# Shaping an antibody against Q10081

The binder covers a surface of the target, UniProt Q10081, made mostly of helices and loops, where charged side chains mingle with hydrophobic ones.

Target sequence: MSNLEFVYKYFNSLDVKELYDIYLLRTNVFVVEQKCAYPEVDEIDLKCGHLMLRNANGKLVAYARLIPEQQQTVRIGRVVVDPDERKNGYGRKLMLQALETSKQEFSSSKTFVLSSQEYAQPLYRSVGFKKCSDAYLEDGIPHVEMRLEL

Starting antibody Fv: VH: QVQLVQSGAEVKKPGSSVKVSCKASGYTFTDYYMHWVRQAPGQGLEWIGAIDPSDSYTAYNQKFKGRATITADKSTSTAYMELSSLRSEDTAVYYCARGYWDSLEYPFDYWGQGTLVTVSS VL: QIQLTQSPSSLSASVGDRVTITCSASQSISYMYWYQQKPGKAPKAWIYAASSLQSGVPSRFSGSGSGTDYTLTISSLQPEDFATYYCQQYSSYPLTFGGGTKVEIK

A model of the two together, with the target as the first chain:
């Protein structure tokens, strides 16, 4: 049950094992499983916060990145749950913590945004996000912008 | 346990409307989307649309735009689908199905028993 | 909208046979879902996220694929597997299903 641990670090505070775990999880899901043929690792990683959820065995089970933007906005991206850990509610737990961590780390933040594939909208709606755009292509995959205002 | 119980079969004339109900139990109604899917006799499955019961946000298959209206009543945990200007090709079994939202789950993990709507003159 | 083409539309096979059903999407999708439907019944979730079996699904079923091409395989067909199988995408609205593959026993 609740031997879960959230760890939040800016890029320069990540150790090499944390970075390995993050990129392994992201690439296994977005590149290998989903076959999204685009550069998964990008320069945004160097300039954002990295939110990790680990289980009692130390396994990285969920991850998101928190990207401060202008106009008191935080973008949440690369939201992912380990394929073997699905159906445990970790997606919702991660999103709730992402909102809480963003408020603590970016204290002037008032707006939260993300780009969602259509299958993931129900998760983001469950924590208060609402669709705010028509569908658009991101690297050939349909997405919608979603927003939560404080 | 999750249950979706639909209203009974209907026989309708062309040009009329039908409203099918789907009563949910065994879970928090507002935490999941409710989808509507139909199946004409001997045919495959066709998505009509969905509703988020928490705020009544709806999405529709463009094929049914202007004819389908999906609603939800939080106080009774019941979703509704109304289809107007019925034609003979609207004869089908209409299903409600719950959409699971926790990442990568089946979007339709529980289904109602189906409601046969027959459109004949 | 994303069209899903299932093949074959129907097949007849003997108990013990290996059966393969394909589903091709008109554009790349993130995940394929599969449903089993028996006559007179609502569909049942069968395979999710392309390859994960729903709870209670026998291990003789497997799913595979990525991008545009997906398969459902039954390694040794049993009498209870007689049903119609549908693929489904949830990458883009409108949600769409394949045309179905009816599996009959010879």

Numbering is sequential along each chain. Every structure and binding outcome here is computed, not measured. Each round modifies the incumbent, the best design so far, beginning with one that has no reliably modelled position on the target.

## Round 1: heavy-chain Trp101Thr and Leu104Tyr, light-chain Tyr48Trp and Ser91Arg

Q: If these substitutions are made, does predicted binding suffer?

A: No, it stays equally poor. Neither design docks convincingly, so contacts explain nothing. The start remains the incumbent.

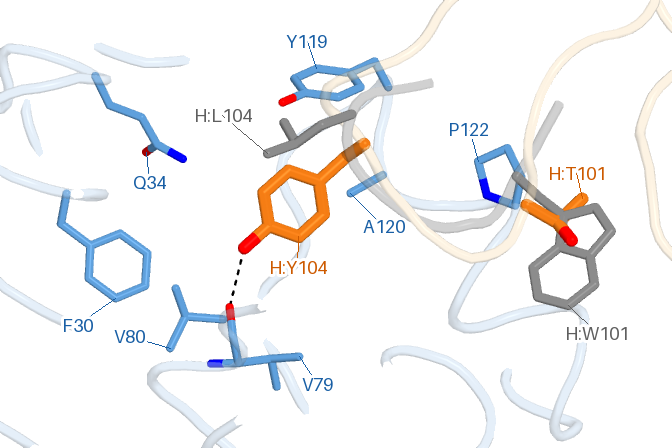
Heavy-chain Leu104Tyr and Trp101Thr, old side chains gray and new orange, with target Gln34, Tyr119 and Pro122 in blue. Only one of the repeated predictions is pictured each time, with dashes for its possible hydrogen bonds; some don't hold up in repeat predictions, and the text doesn't count them.

## Round 2: heavy-chain Trp101Glu, Ser103Phe, Leu104Gly, Glu105Tyr and Tyr106Val

Q: Up, down or flat: predicted binding after these substitutions?

A: Up, making this the incumbent. In CDR-H3, Phe103 nestles among target Val79, Val81, Leu123 and Tyr124, a hydrophobic setting suited to its ring, while its backbone hydrogen-bonds to target Arg86. Heavy-chain Glu101 meets target Tyr119, and heavy-chain Tyr105 meets target Lys87. No substitution earns sole credit.

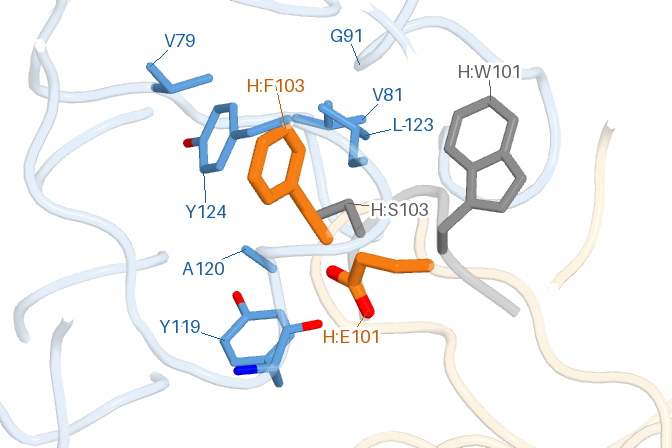
Heavy-chain Ser103Phe and Trp101Glu with target Val81, Tyr119 and Leu123.

## Round 3: heavy-chain Asp102Lys and Tyr105Asp, light-chain Ser92Arg

Q: Does this variant lose predicted affinity?

A: Yes, heavily, and it is dropped with no credible placement. Heavy-chain Asp102 normally hydrogen-bonds to the backbone of target Lys87, Gly89 and Gly91, which lysine probably cannot mimic. Losing the bond from light-chain Ser92 to target Glu118 may also matter.

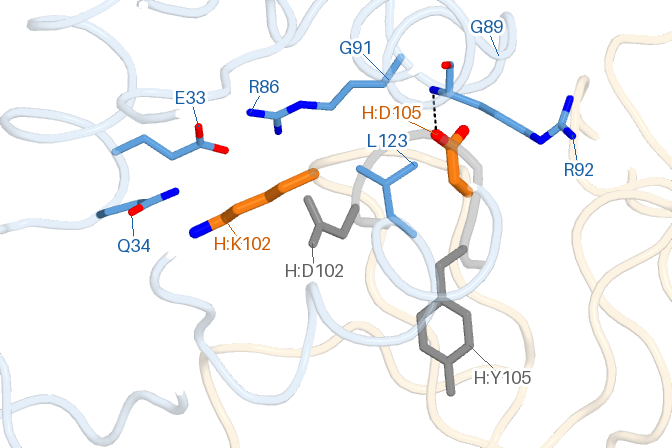
Heavy-chain Asp102Lys and Tyr105Asp with target Arg86, Gly89 and Gly91, the old binder overlaid on the new pose.

## Round 4: heavy-chain Phe103Thr, Gly104Leu and Tyr105Met

Q: What is the computed binding verdict?

A: Indifferent: no real change, so the incumbent stays. Threonine keeps only target Leu123 of phenylalanine's partners, while leucine and methionine merely graze the surface. Light-chain Tyr90 and Tyr93 gain contact with target Glu118, perhaps compensating.

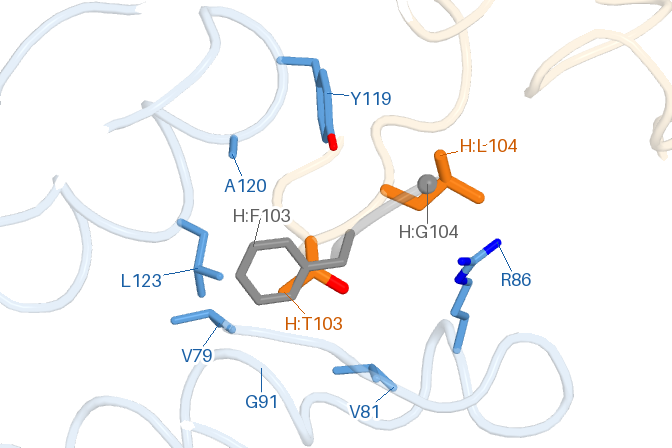
Heavy-chain Phe103Thr and Gly104Leu with target Arg86, Tyr119 and Leu123.

## Round 5: heavy-chain Glu101His, light-chain Tyr31Asn and Ser91Phe

Q: Are these substitutions expected to harm binding?

A: Yes, likely harmful, and the poorly placed variant is discarded. In the incumbent, light-chain Tyr31 hydrogen-bonds to target Glu33, Gln34 and Arg86. Asparagine may be too short to do so, though its effect is not isolated.

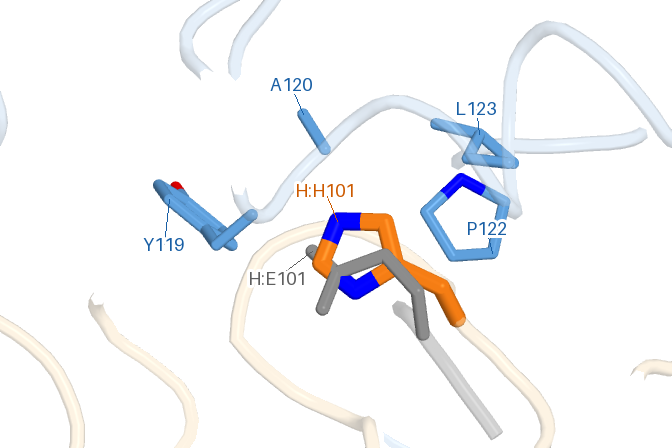
Heavy-chain Glu101His with target Tyr119, Pro122 and Leu123.

## Round 6: heavy-chain Phe103Val and Gly104Ala

Q: With this pair, would modelled binding suffer?

A: Yes, severely, so the incumbent holds. Valine replaces the ring lodged in the target's hydrophobic patch, and alanine stiffens the loop. Yet round 4 tolerates replacing both residues, and without a trustworthy structure the drop goes unexplained.

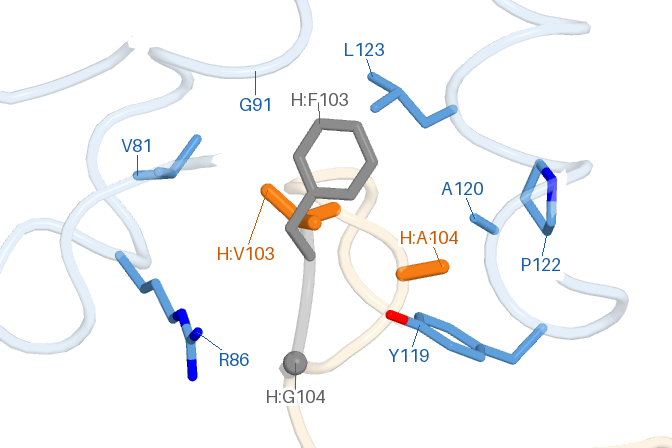
Heavy-chain Phe103Val and Gly104Ala with target Val81, Tyr119 and Leu123.

## Round 7: heavy-chain Phe103Thr, Gly104Phe and Val106Gly

Q: Does predicted binding go up, down or stay flat?

A: Far down, with docking uncertain, and nothing is kept. Heavy-chain Gly104 only skims the target and Val106 makes no lasting contact, so their replacements may act through loop shape.

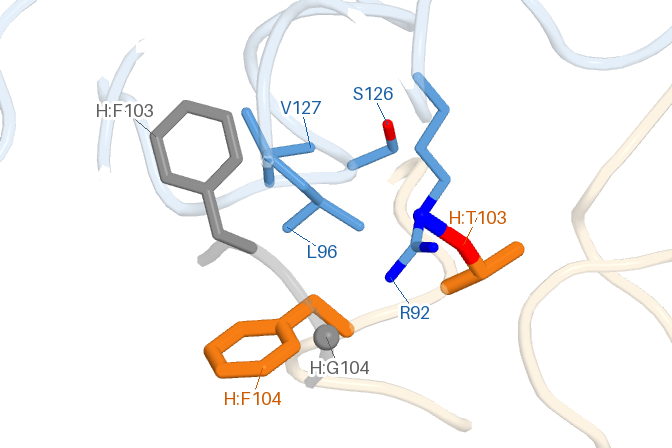
Heavy-chain Phe103Thr and Gly104Phe with target Arg92, Leu96 and Ser126, the old binder overlaid on the new pose.

## Round 8: heavy-chain Glu101Tyr, Phe103Thr and Gly104Ala

Q: Does this variant lose computed affinity?

A: No, it gains, and becomes the incumbent. Where glutamate meets target Tyr119, tyrosine spreads across target Arg92, Pro122, Leu123 and Ser126. That broad contact plausibly outweighs losing the phenylalanine's packing and heavy-chain Asp102's hydrogen bonds, though all three substitutions arrive together.

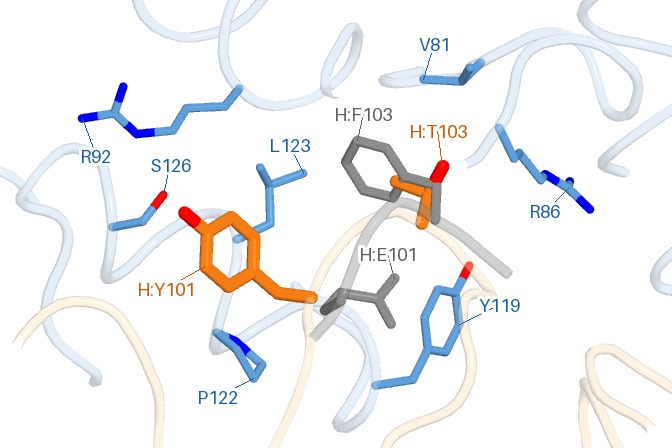
Heavy-chain Phe103Thr and Glu101Tyr with target Pro122, Leu123 and Ser126.

## Round 9: heavy-chain Ala104Tyr, light-chain Gln54Glu

Q: What is the verdict on predicted binding?

A: Indifferent, so neither is carried forward. The tyrosine reaches target Val29, Val80 and Arg86 and hydrogen-bonds to target Gln34, while the glutamate salt-bridges target Lys87. Packing lost by heavy-chain Tyr101 and light-chain Tyr31 may offset these gains.

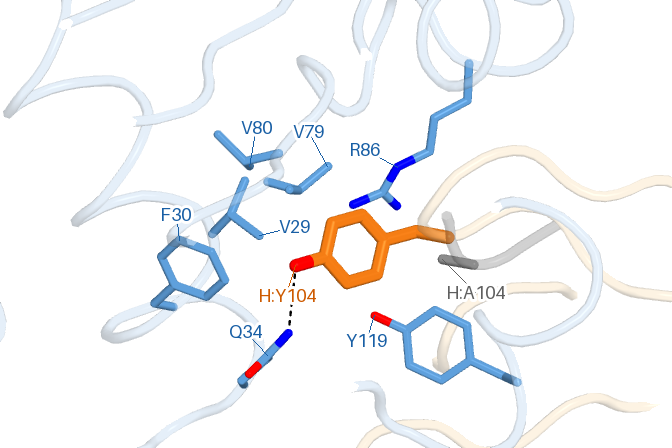
Heavy-chain Ala104Tyr with target Val29, Gln34 and Arg86.

## Round 10: heavy-chain Tyr101Glu, Ala104Phe and Tyr105Met

Q: Is this trio predicted to be harmful?

A: Yes, very, and the incumbent stands. No dependable complex emerges. Removing the rings that rest against target Pro122 and Lys87 is a plausible cause, though the added phenylalanine could contribute.

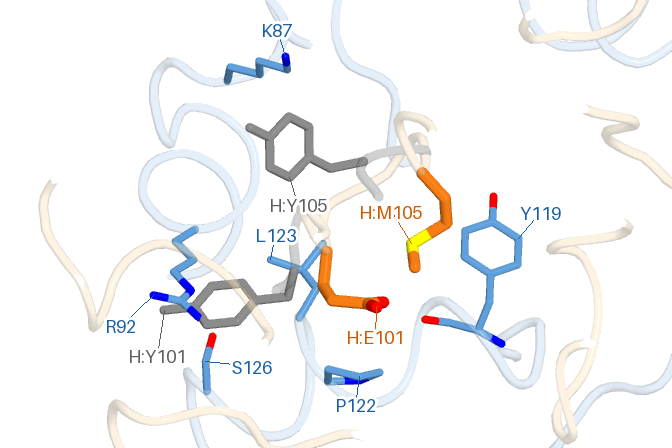
Heavy-chain Tyr101Glu and Tyr105Met with target Lys87, Pro122 and Ser126.

## Round 11: heavy-chain Ser54Tyr, Tyr101Glu and Tyr105Met

Q: If these are made, does computed binding suffer?

A: Yes, greatly, and the variant is set aside without a settled position. Heavy-chain Ser54 has no stable contact to lose, so suspicion falls on the same two tyrosine replacements.

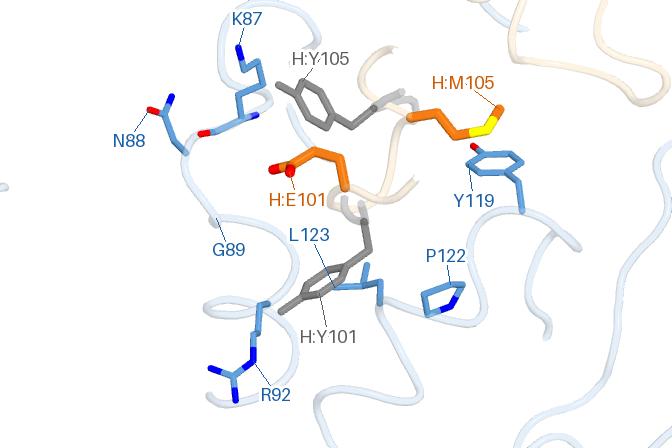
Heavy-chain Tyr101Glu and Tyr105Met with target Lys87, Arg92 and Leu123.

## Round 12: heavy-chain Tyr101Met, light-chain Ser30Met and Tyr31Met

Q: Up, down or flat: modelled binding with these methionines?

A: Sharply down, with no reliable fit, so the incumbent remains. Light-chain Ser30 ordinarily hydrogen-bonds to target Gln117, and light-chain Tyr31 to target Glu33 and Gln34. Methionine offers neither hydroxyl nor ring, probably sacrificing both bonding and packing.

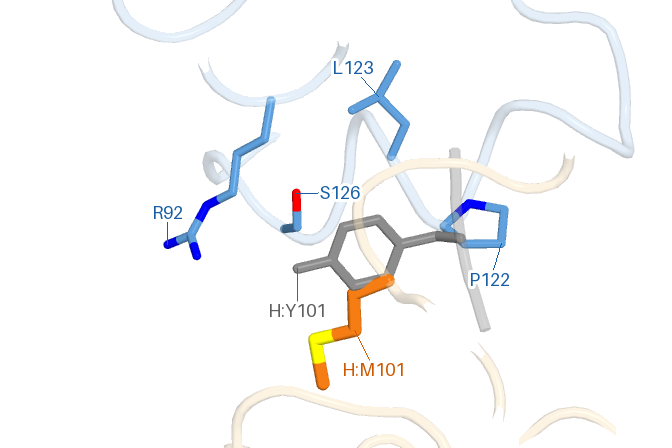
Heavy-chain Tyr101Met with target Arg92, Pro122, Leu123 and Ser126.

## Round 13: heavy-chain Asp52Tyr, Tyr101Glu and Tyr105Met

Q: Is predicted affinity lost here?

A: Yes, by a wide margin, and the variant is dropped. It removes the charge behind heavy-chain Asp52's salt bridge to target Arg125, but that cost cannot be separated from losing the two tyrosines.

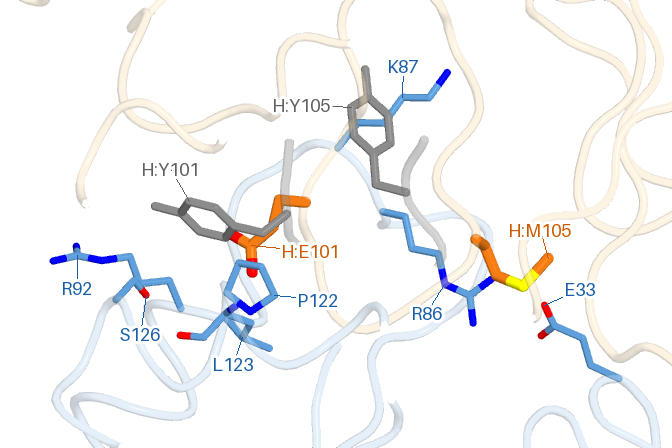
Heavy-chain Tyr101Glu and Tyr105Met with target Arg86, Lys87 and Pro122.

## Round 14: heavy-chain Gly99Glu

Q: What is the modelled binding verdict on Gly99Glu?

A: Slightly favorable, enough to replace the incumbent. Glutamate reaches target Pro122, where glycine has no steady contact. Heavy-chain Tyr100, Asp102 and Thr103 also gain packing against target Lys87, Gly89 and Arg86 respectively, suggesting a better-seated loop.

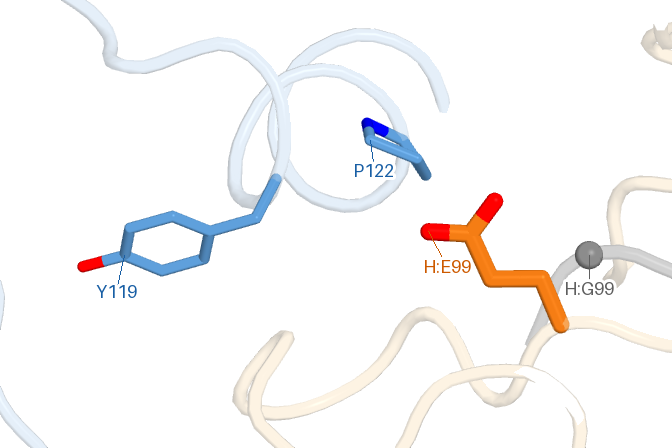
Heavy-chain Gly99Glu with target Tyr119 and Pro122.

## Round 15: heavy-chain Glu99Gly, Tyr101Trp and Tyr105Met

Q: Should we expect harm to binding?

A: Yes, a large loss is predicted, and the incumbent stays. Heavy-chain Glu99 and Tyr101 both lean on target Pro122, and heavy-chain Tyr105 on target Arg86 and Tyr119. The variant cannot be placed reliably, so an aromatic at heavy-chain 101 is apparently not enough.

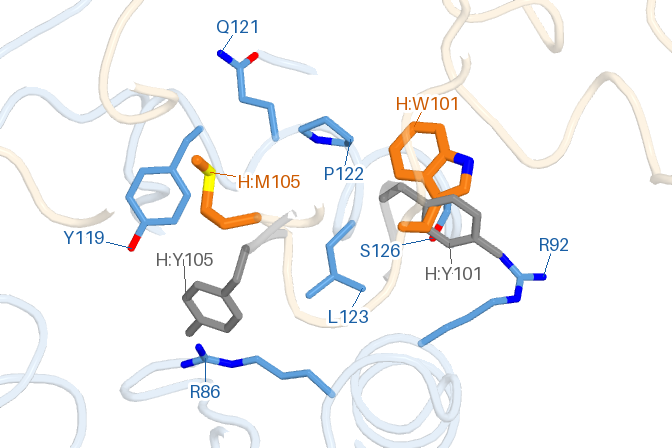
Heavy-chain Tyr101Trp and Tyr105Met with target Arg86, Tyr119 and Pro122.

## Round 16: heavy-chain Ala59Asp, light-chain Ser52Glu and Gln54Glu

Q: Would adding these acids make predicted binding suffer?

A: No, it improves, and all three are kept. Light-chain Glu54 salt-bridges target Lys87, whose backbone regains a hydrogen bond with heavy-chain Asp102. Heavy-chain Asp59 only brushes target Lys131, and light-chain Glu52 sits near the like charges of target Glu33 and Asp84. The bridge may help, but it also appears in round 9 without a net gain.

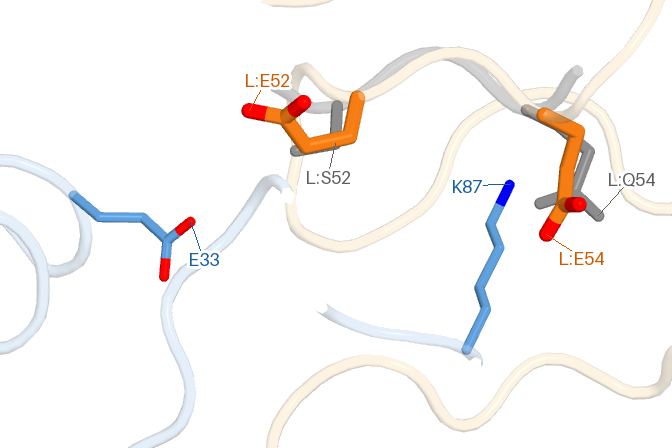
Light-chain Ser52Glu and Gln54Glu with target Glu33 and Lys87.

## Round 17: heavy-chain Tyr33Trp

Q: Up, down or flat: predicted binding after Tyr33Trp?

A: Down, so tyrosine stays. Tryptophan keeps contact with target Pro122 and Arg125 and adds target Gln121. However, heavy-chain Asp102 loses its bonds to target Lys87 and Gly89, and heavy-chain Thr103 leaves target Val81. The larger ring seems to displace CDR-H3.

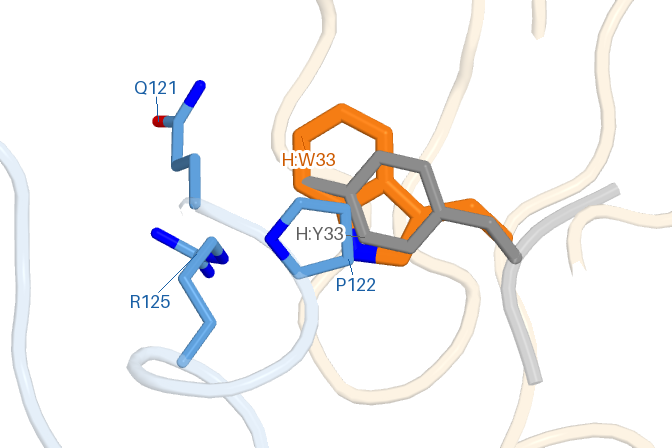
Heavy-chain Tyr33Trp with target Gln121, Pro122 and Arg125.

## What this target wants

The round 16 design is the best overall, predicted to bind far better than the start, with moderate confidence in its interface.

Final sequence: VH: QVQLVQSGAEVKKPGSSVKVSCKASGYTFTDYYMHWVRQAPGQGLEWIGAIDPSDSYTDYNQKFKGRATITADKSTSTAYMELSSLRSEDTAVYYCAREYYDTAYVPFDYWGQGTLVTVSS VL: QIQLTQSPSSLSASVGDRVTITCSASQSISYMYWYQQKPGKAPKAWIYAASELESGVPSRFSGSGSGTDYTLTISSLQPEDFATYYCQQYSSYPLTFGGGTKVEIK

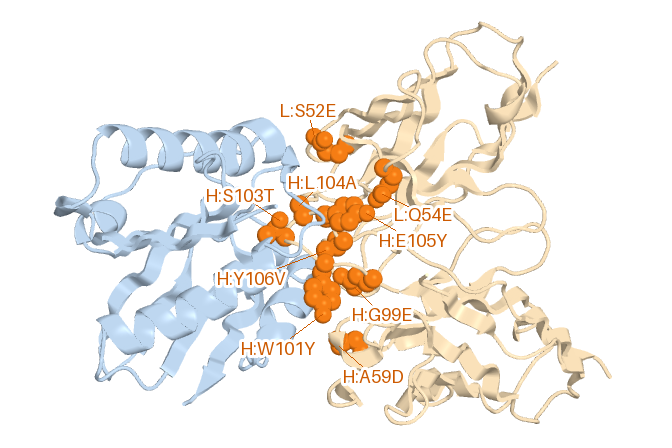
The final complex, target pale blue and binder pale orange, with side chains that differ from the start as orange spheres.

On the heavy chain, the predictions favor tyrosine at 101 against target Pro122 and Leu123, aspartate at 102 for the backbone of target Lys87, Gly89 and Gly91, and tyrosines at 100 and 105 beside target Lys87. Small residues suffice at heavy-chain 103 and 104 alongside Tyr101. Target Arg125 is met by heavy-chain Tyr33, Asp52 and Asp55.

On the light chain, they favor hydroxyls at 30 and 31 for target Gln117, Glu33 and Gln34, tyrosines at 90 and 93 against target Glu118, and possibly an acid at 54 for target Lys87. Most of these preferences rest on contacts or grouped substitutions.

The predictions discourage stripping interface tyrosines, reversing the charge at heavy-chain 102, and putting tryptophan at heavy-chain 33, where extra local contact comes with losses elsewhere.